# Reading a nanobody interface on YdaF

The target was the ribosomal N-acetyltransferase YdaF: MKKVSQHIYVRTLTENDAESLLTLELENRSYFQEFTPLVKDDFFTLPRQIERIQRSRQRIAQDESYMHGIFLNETGALIGTISLSSVERGPIEGAWLGYVLDQRQGGNGYMTEAIRLIIDFAFFELNLHRIEAGVKPSNKGSIRVLEKTGFENEGLNRKKVKINGVWEDHYLFAIIHPDES

The starting binder was this nanobody: EVQVVESGGGLVQPGGSLRLSCAASGFSLPFSDYLVAWYRQAPGNQHERVAIISTSSLTKYRDSVKGRFTISRDNAKNTGYLQMNSLKSEDTAVYYCATFKYGRKPDDPNSIYWGQGTQVTVSS

Structure prediction before any mutation:
Amino acid sequence: MKKVSQHIYVRTLTENDAESLLTLELENRSYFQEFTPLVKDDFFTLPRQIERIQRSRQRIAQDESYMHGIFLNETGALIGTISLSSVERGPIEGAWLGYVLDQRQGGNGYMTEAIRLIIDFAFFELNLHRIEAGVKPSNKGSIRVLEKTGFENEGLNRKKVKINGVWEDHYLFAIIHPDES
Amino acid sequence: EVQVVESGGGLVQPGGSLRLSCAASGFSLPFSDYLVAWYRQAPGNQHERVAIISTSSLTKYRDSVKGRFTISRDNAKNTGYLQMNSLKSEDTAVYYCATFKYGRKPDDPNSIYWGQGTQVTVSS
């Protein structure tokens, strides 16, 4: 899958992207850790990023999750990842949105473009009904991006995710398929 | 002020074609930020969505029009289109263009913009 916007495109990662994915993770390790659960040290190795990509492609084939890289149109550089995870079918038709962006690329509207592409994919190609995202309240950038793309804050999930040894509250944001009938 | 205006309706024989246009103006945001949908209503029936095109030009169609109707958009002209081919008598209705953003709220009158409608009549 590849979808193109004004400044960025999103696509499925292949094993050829493993070095770029590792570089993204290494260069942003502390920054990403502020808002995400702890990962083990072996995560920051090339074999583990290859394995992550291989498993991601299998999960796509099984309709379990959809992980994509975010790339700059001008350079082809990998600047982030965006995913739909925990896909549930039947009476739910929902998934969780997760994303990270290279710290140096913030403030340029790139994540807003990426989320719009993924929302279109989720609703028009995957036929999902509802997409959810959890956001730590201190992550003002993520909150602004979700609001700009049409997500609505549905409340606070108390002490939902352990980050750096502390159980953190998370806002529950959601967006609903534009055609509810 | 925001305006959405449909055009291109008319009388046509079964098997014929029409192209509807949905011209939008007065938006404070780029037209490319909006989804465009075509609805229709025949007398005595409820509104039904005929086709919708997303902000990235992904499309969906009502089953009864798949293969006959094509929705498209030209963002540079702030216009959506509905090409209707192989028209049938059951396609007779008033056709409405609607424009809205993701996250629209049903109780907000500024969350969706409707045109006034254009009549399509298919009769032998």
């Amino acid at each position: 899958m590849k979808k193109v916007s004004q400044h960025i495109y999103v696509r499925t990662l292949t094993e050829n992207d493993a070095e770029s994915l590792l570089t993204l993770e290494l260069e942003n390790r502390s920054y990403f850790q502020e808002f995400t659960p702890l990962v083990k040290d072996d995560f920051f190795t090339l074999p583990r990023q290859i394995e992550r990509i291989q498993r991601s492609r299998q999960r796509i084939a099984q309709d379990e999750s959809y992980m994509h890289g975010i790339f700059l149109n001008e350079t082809g550089a990998l600047i982030g990842t965006i995913s739909l995870s925990s896909v549930e079918r039947g009476p739910i038709e929902g998934a969780w949105l997760g994303y990270v962006l290279d710290q140096r690329q913030g403030g340029n509207g790139y994540m807003t473009e990426a989320i719009r592409l993924i929302i279109d994919f989720a609703f028009f190609e995957l036929n999902l009904h509802r997409i959810e995202a959890g956001v730590k309240p201190s992550n003002k950038g993520s909150i602004r991006v979700l609001e700009k793309t049409g997500f609505e804050n549905e409340g606070l999930n108390r002490k939902k995710v352990k980050i750096n040894g502390v159980w953190e509250d998370h806002y529950l944001f959601a967006i609903i398929h534009p055609d509810e009938s | 002020e925001v305006q959405v205006v449909e055009s291109g309706g008319g009388l046509v024989q079964p098997g014929g074609s029409l192209r509807l246009s949905c011209a939008a103006s007065g938006f404070s945001l780029p037209f490319s930020d909006y989804l465009v949908a075509w609805y229709r209503q025949a007398p005595g029936n409820q509104h039904e969505r005929v086709a919708i095109i997303s902000t990235s030009s992904l499309t969906k169609y009502r089953d009864s029009v798949k293969g006959r109707f094509t929705i498209s958009r030209d963002n540079a002209k702030n216009t959506g289109y509905l090409q209707m081919n192989s028209l049938k008598s059951e396609d007779t209705a008033v056709y409405y263009c609607a424009t809205f953003k993701y996250g629209r709220k049903p109780d907000d009158p500024n969350s969706i913009y409707w045109g006034q409608g254009t009549q399509v009549t298919v009769s032998s």

The site combined a target helix bearing Arg116, Asp120 and Phe124 with nearby strands and loops, which supplied Glu152 and Pro178. The binder's CDR2 loop lay against the helix, while CDR1 and CDR3 reached both the helix and Pro178. Residues are numbered sequentially along each chain, without an antibody numbering scheme.

Each variant was made from the running best and compared with it. All structures and effects were computed predictions, and nothing was measured in a laboratory.

## CDR3 beside the target's Pro178

Changing binder arginine 104 to asparagine was predicted to be harmless, leaving the ranking about level. Arg104 had hydrogen-bonded to the backbone of target Pro178, whereas Asn104 made no lasting contact, so that bond probably mattered little. The edit was not kept.

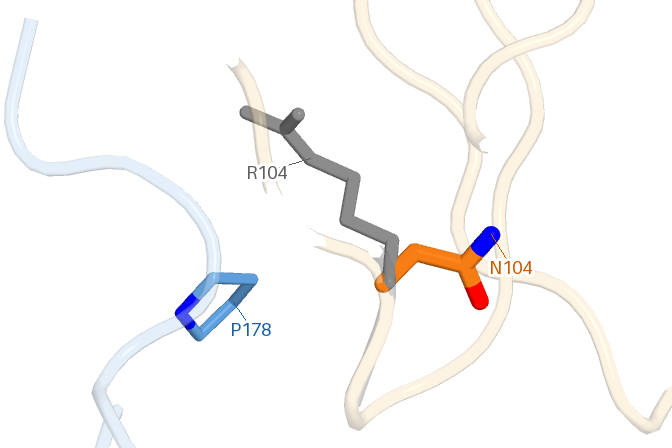
Arginine 104 to asparagine near target Pro178, with the old side chain in gray, the new one in orange and the target in blue. Only one of the repeated predictions is pictured each time, with dashes for its possible hydrogen bonds; the text goes by what most predictions agree on, which may be fewer bonds.

Tyrosine 102 to leucine had a strongly negative predicted effect. The binder's tyrosine had rested against target Ile119, Asp120, Phe123 and Pro178 and hydrogen-bonded to Asp120. With leucine, the binder could not be placed reliably. Leucine lacks both ring and hydroxyl, and either loss may have been responsible.

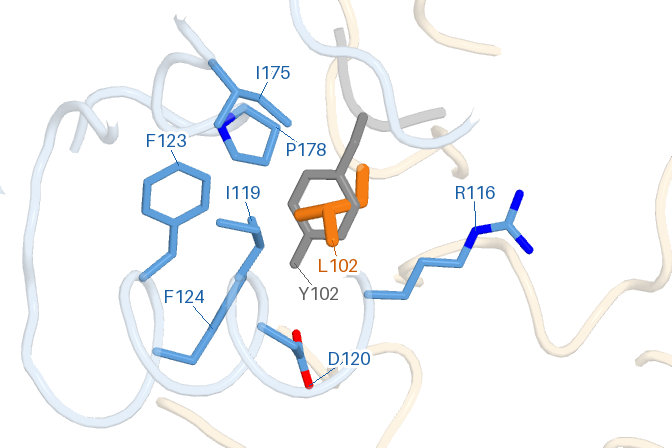
Tyrosine 102 to leucine, with target Ile119, Asp120, Phe123 and Pro178.

## CDR2 along the helix

Three CDR2 edits, isoleucine 52 to tyrosine, serine 54 to isoleucine and leucine 58 to histidine, were together predicted to be very harmful. The original residues had all touched target Phe124, and Ser54 had also hydrogen-bonded to target Asp120. No dependable complex emerged. Crowding around Phe124 was a plausible cause, but no single edit could be blamed.

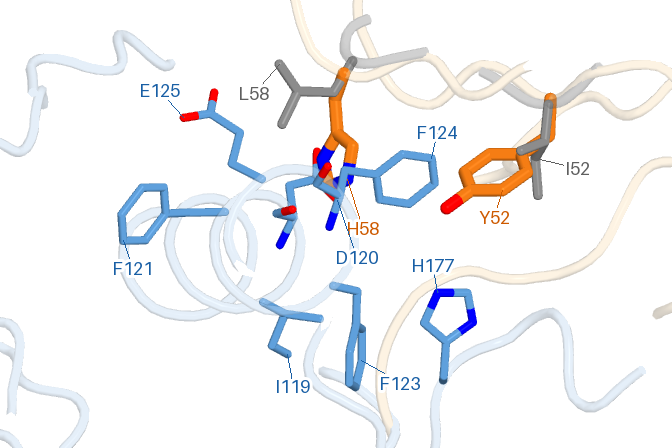
Leucine 58 to histidine and isoleucine 52 to tyrosine, laid onto the earlier pose near target Asp120, Phe124 and Glu125.

Serine 56 to phenylalanine, also in CDR2, was predicted to be helpful. Phe56 gave up the serine's side-chain hydrogen bond to target Asp120, kept the backbone one, and packed against target Ser5, Arg116, Leu117 and Asp120. Covering this surface with a broad ring apparently outweighed the lost bond. This variant became the running best.

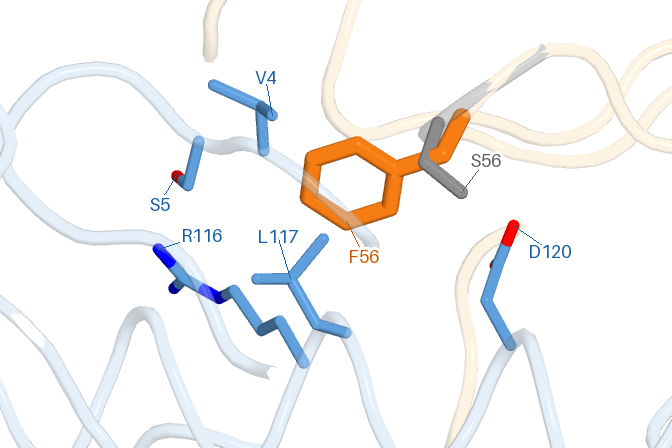
Serine 56 to phenylalanine, with target Ser5, Arg116, Leu117 and Asp120.

For isoleucine 52 to tryptophan, the predicted effect was negative. In the running best, Ile52 touched target Phe124 and Asp179; Trp52 touched Phe124, His177 and Pro178. Binder Tyr102 and Lys105 also gained packing, against target Phe124 and Glu152 respectively. The contacts did not explain the decline, a reminder that added contact need not improve a design.

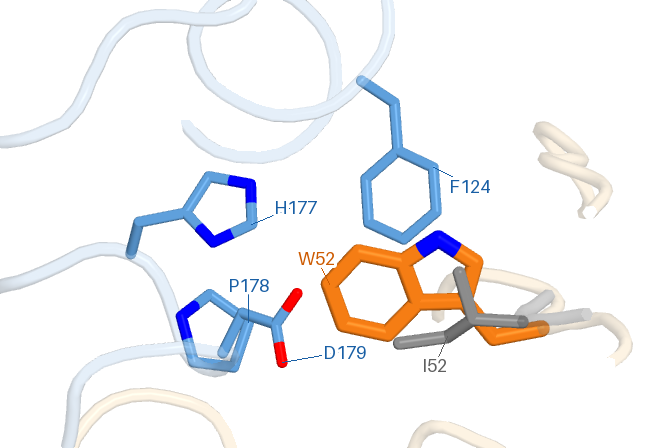
Isoleucine 52 to tryptophan, with target Phe124, His177, Pro178 and Asp179.

## The CDR loops across helix and strands

A CDR3 variant combined phenylalanine 100 to alanine, lysine 101 to arginine and glycine 103 to isoleucine, and was predicted to be very harmful. Phe100 had lain against target Pro178 and Asp179, while Lys101 only grazed Pro178, and Gly103 grazed target Gly150 and Ile175. The variant's placement was uncertain. Losing the ring or the glycine's flexibility might have mattered, but the edits were not separated.

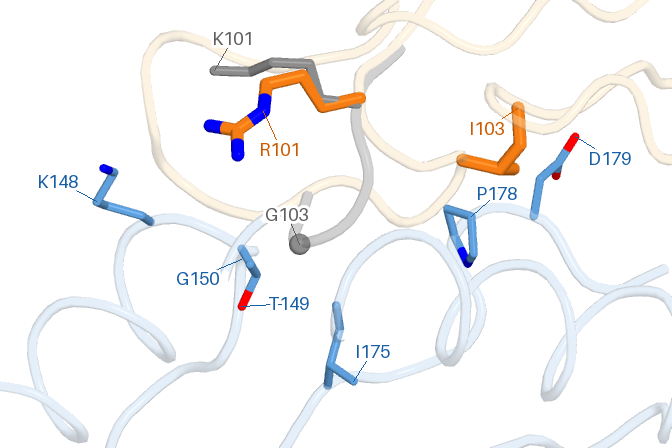
Glycine 103 to isoleucine and lysine 101 to arginine, laid onto the earlier pose near target Gly150, Ile175 and Pro178.

Threonine 55 to leucine, phenylalanine 56 to tyrosine and arginine 104 to tyrosine together had a positive predicted effect. Where Thr55 had hydrogen-bonded to target Asp120, Leu55 made a backbone hydrogen bond to it and leaned on target Arg116, whose long side chain offers nonpolar surface. Tyr56 retained the ring's contacts and added a hydrogen bond to target Ser5. Tyr104 packed against target Pro178 instead of bonding to its backbone.

Elsewhere, binder Tyr102 gained contact with target Phe124 and Ile175, and binder Arg49 lost a salt bridge to target Asp179. The credit could not be divided, and all three edits entered the running best.

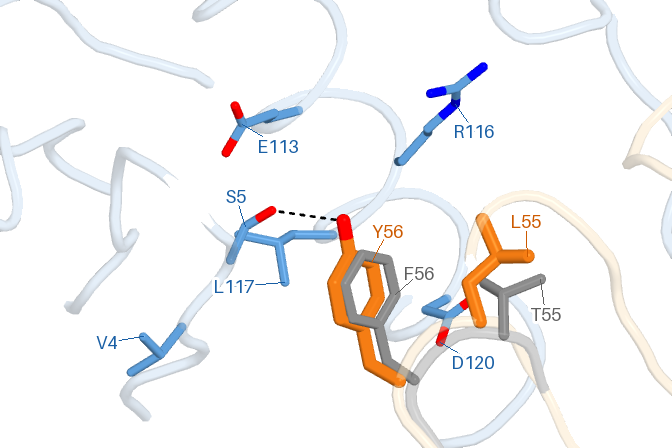
Phenylalanine 56 to tyrosine and threonine 55 to leucine, with target Ser5, Arg116, Leu117 and Asp120.

Aspartate 33 to glutamate, tyrosine 56 to arginine and glycine 103 to valine were jointly predicted to be very harmful. Asp33, in CDR1, had formed a salt bridge with target Arg116, against which Tyr56 also lay, while Gly103 had scarcely met the target. No trustworthy pose remained. Arg56 might have been repelled by Arg116, although the longer acid or the lost glycine could also have contributed.

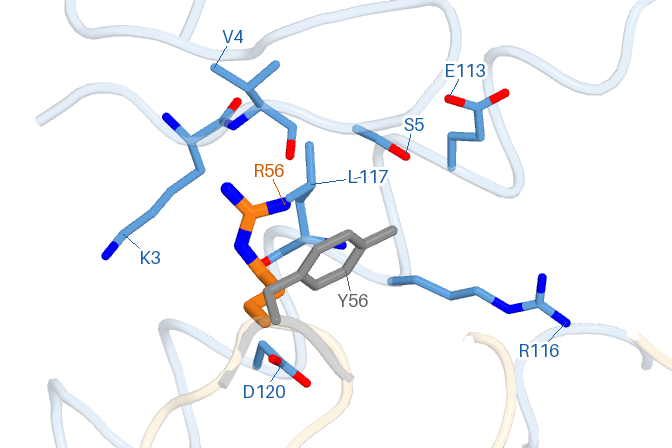
Tyrosine 56 to arginine, laid onto the earlier pose near target Lys3, Ser5, Arg116 and Asp120.

The predicted effect of leucine 58 to threonine was strongly negative. Leu58 had spanned target Asp120, Phe124 and Glu125, but the shorter threonine reached only Phe124. Binder Tyr56 also lost its hydrogen bonds to target Ser5 and Asp120, and Tyr102 lost contact with target Ile175. Leucine's nonpolar bulk may therefore have helped seat its neighbours.

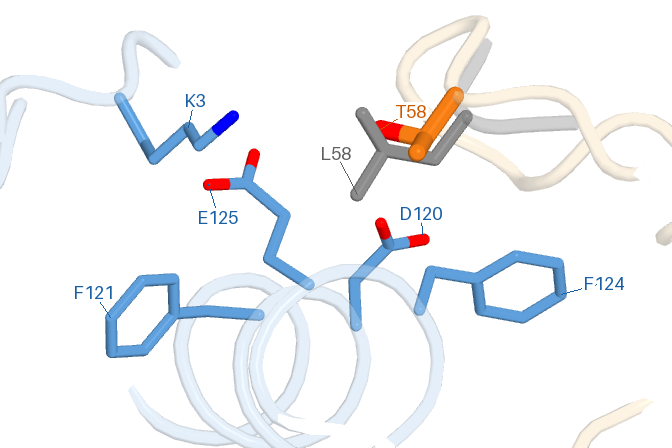
Leucine 58 to threonine, with target Asp120, Phe124 and Glu125.

In CDR3, lysine 105 to tyrosine was predicted to be harmful. The lysine's salt bridge with target Glu152 disappeared, and tyrosine found no steady partner. This acidic spot on a strand seemed to favor a positive charge opposite it.

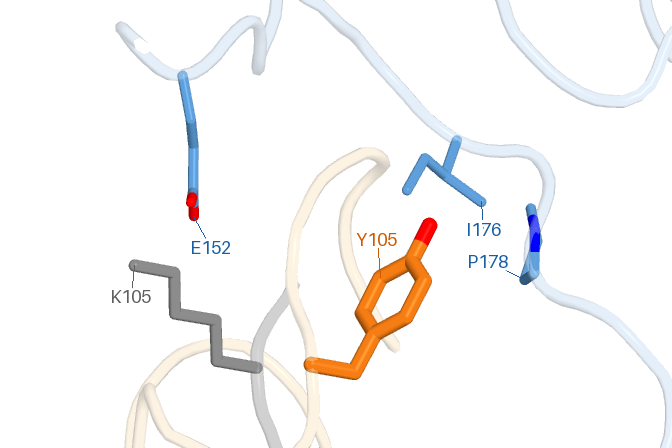
Lysine 105 to tyrosine, with target Glu152, Ile176 and Pro178.

## CDR2 around the target's Asp120

Leucine 55 to isoleucine was predicted to be very harmful. Leucine's packing against target Arg116 and backbone bond to Asp120 dwindled to glancing contacts. Binder Tyr56 lost its hold on target Ser5 and its backbone bond to Asp120. New hydrogen bonds from binder Tyr39, Arg49 and Tyr102 to the target backbone did not compensate. Isoleucine branches closer to the main chain than leucine, which may have disturbed the loop's fit.

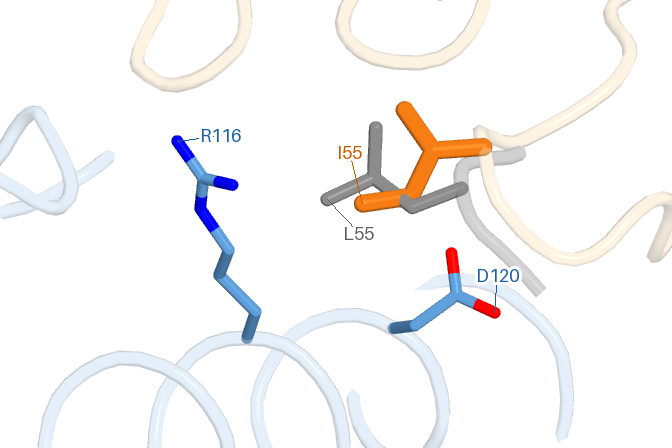
Leucine 55 to isoleucine, with target Arg116 and Asp120.

When leucine 55 to isoleucine came with proline 106 to leucine and isoleucine 112 to arginine, the predicted effect was again strongly negative. Ile55 still packed against target Arg116, but both it and Tyr56 lost their backbone bonds to Asp120. Neither CDR3 position had made steady contact before; now Leu106 brushed target Ser181 and Arg112 still had no partner. The added edits thus offered no rescue.

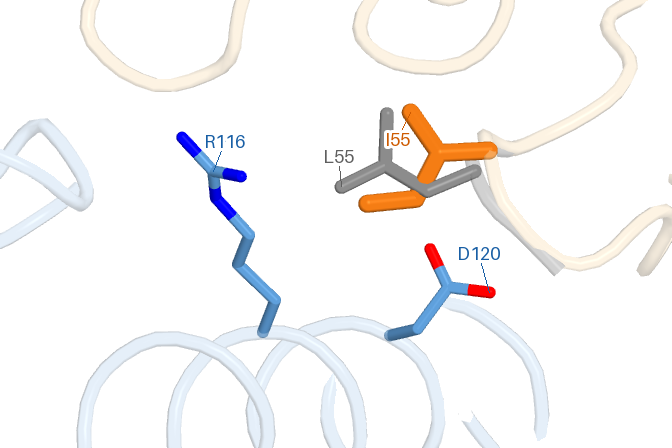
Leucine 55 to isoleucine in the combined variant, with target Arg116 and Asp120.

Serine 54 to valine had a large negative predicted effect. Ser54 had hydrogen-bonded to target Asp120 while tucked against Phe124, and with valine the binder had no well-defined placement. Valine is bulkier and has no hydroxyl, which suggested a need for small size, a hydrogen-bond donor, or both.

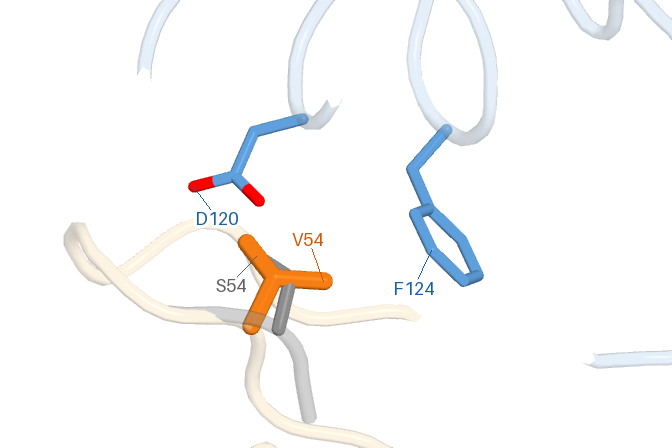
Serine 54 to valine, with target Asp120 and Phe124.

Together, leucine 55 to aspartate, tyrosine 56 to arginine and leucine 58 to tyrosine were predicted to be very harmful. The old residues had lined the target helix from Arg116 to Glu125, and the variant could not be positioned with confidence. Like charges may have clashed, with Asp55 near target Asp120 and Arg56 near target Arg116, or Tyr58 may have been too bulky.

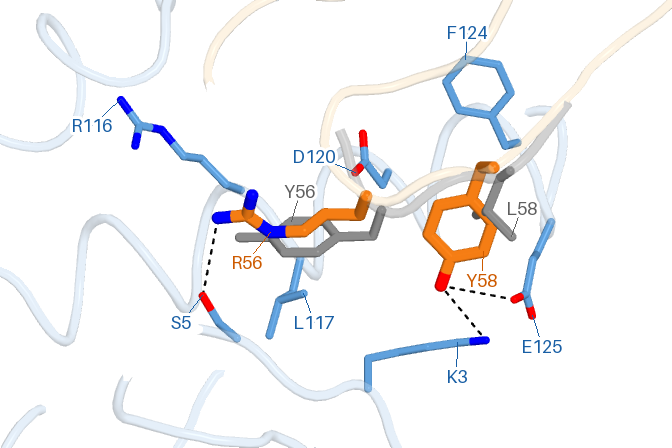
Leucine 58 to tyrosine and tyrosine 56 to arginine, with target Arg116, Asp120, Phe124 and Glu125.

## CDR1 and the contacts near the target's Leu117

In CDR1, leucine 29 to glutamate was predicted to be helpful. Neither residue made steady contact with the target, so the contacts left the gain unexplained. An indirect effect on the loop was possible. Glu29 was carried into the running best.

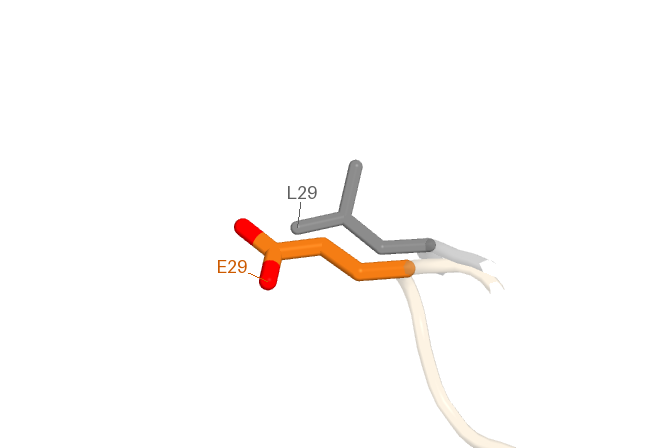
Leucine 29 to glutamate, with no target residue close enough to be drawn.

For tyrosine 56 to leucine, the predicted effect was negative. Leu56 kept contact with target Leu117 and Asp120, including the backbone bond, and reached target Lys3, but lost Ser5 and Arg116. Binder Leu58, Lys60 and Tyr102 also lost interactions with target Asp120, Phe123 and Ile175, respectively. A flat ring seemed to suit this patch better than an aliphatic chain.

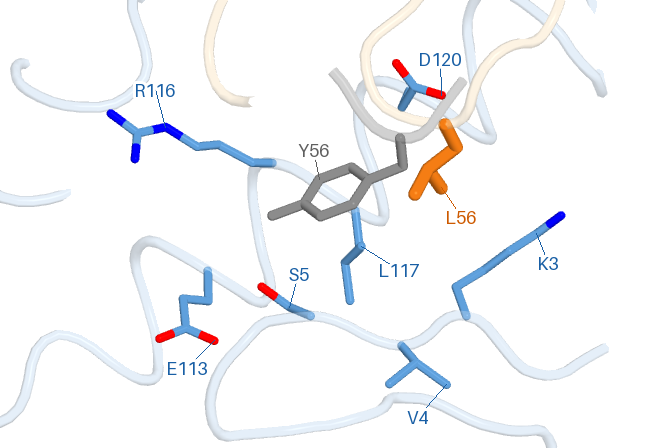
Tyrosine 56 to leucine, with target Lys3, Ser5, Arg116, Leu117 and Asp120.

Serine 54 to tyrosine, tyrosine 56 to leucine and tyrosine 102 to phenylalanine had a strongly negative predicted effect as a group. Ser54 and Tyr102 had hydrogen-bonded to target Asp120, and Tyr56 to target Ser5. The edits removed or displaced those hydroxyls, and no reliable complex was obtained. The value of the Tyr102 hydroxyl alone remained unknown.

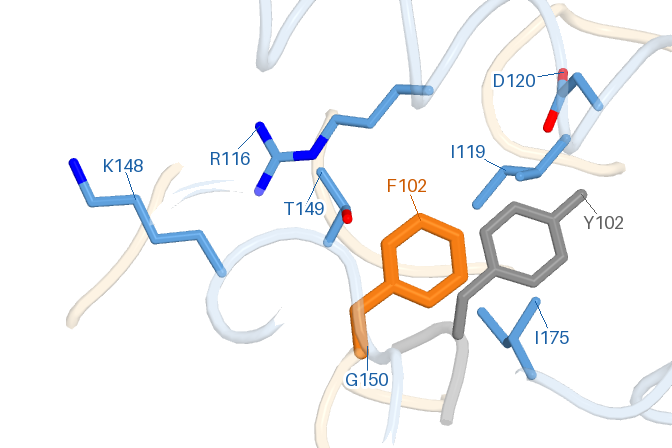
Tyrosine 102 to phenylalanine, laid onto the earlier pose near target Arg116, Ile119, Asp120 and Ile175.

Tyrosine 56 to isoleucine was predicted to be very harmful. Like leucine, Ile56 touched target Lys3, Leu117 and Asp120 and kept the backbone bond, while losing Ser5 and Arg116. Binder Leu55 gained packing against Asp120 as Leu58 lost it. The result fitted a preference for a ring, though the contacts did not show why isoleucine cost more than leucine.

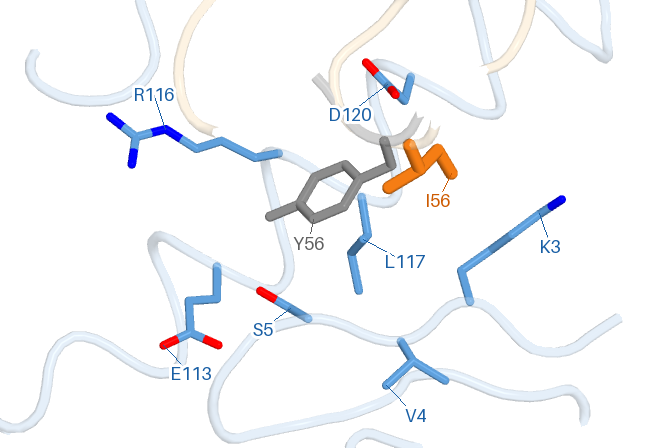
Tyrosine 56 to isoleucine, with target Lys3, Ser5, Arg116, Leu117 and Asp120.

## The interface as a whole

The best design overall carried Glu29, Leu55, Tyr56 and Tyr104. It ranked far above the start, and its interface was predicted with confidence.

Its sequence was: EVQVVESGGGLVQPGGSLRLSCAASGFSEPFSDYLVAWYRQAPGNQHERVAIISLYSLTKYRDSVKGRFTISRDNAKNTGYLQMNSLKSEDTAVYYCATFKYGYKPDDPNSIYWGQGTQVTVSS

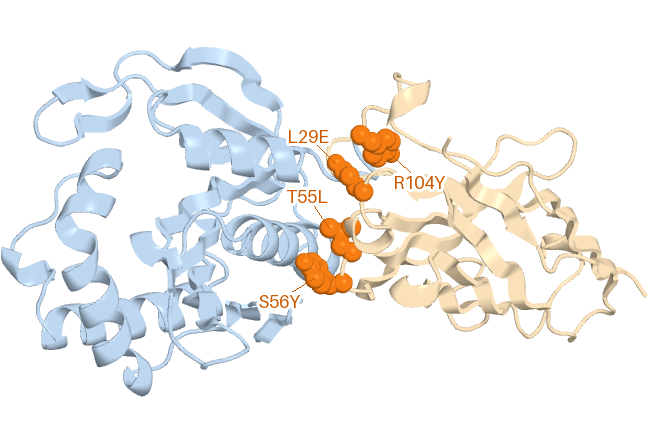
The whole final complex, with the target in pale blue, the binder in pale orange and side chains that differ from the start as orange spheres.

The predictions favored a binder that offered hydrogen bonds to target Asp120 and covered the surrounding helix with well-fitted nonpolar surface. In the binder, single edits supported a small, polar serine at 54, leucines at 55 and 58, an aromatic ring at 56, tyrosine at 102, and a positive lysine at 105 facing target Glu152. Glutamate at 29 was favored without a direct contact. Binder Asp33 paired with target Arg116, Leu35 and Lys60 lay against Phe124, and Phe100 met Pro178, but none was tested alone. Position 104 appeared tolerant.

The predictions argued against tryptophan at binder position 52, against losing the ring at 56 or 102, and against trading the charge at 105 for tyrosine. They also disfavored side chains branched next to the backbone in place of CDR2's preferred residues: valine at 54, isoleucine at 55 or 56, and threonine at 58. Along this helix, shape appeared to matter even between side chains of equal size and similar chemistry.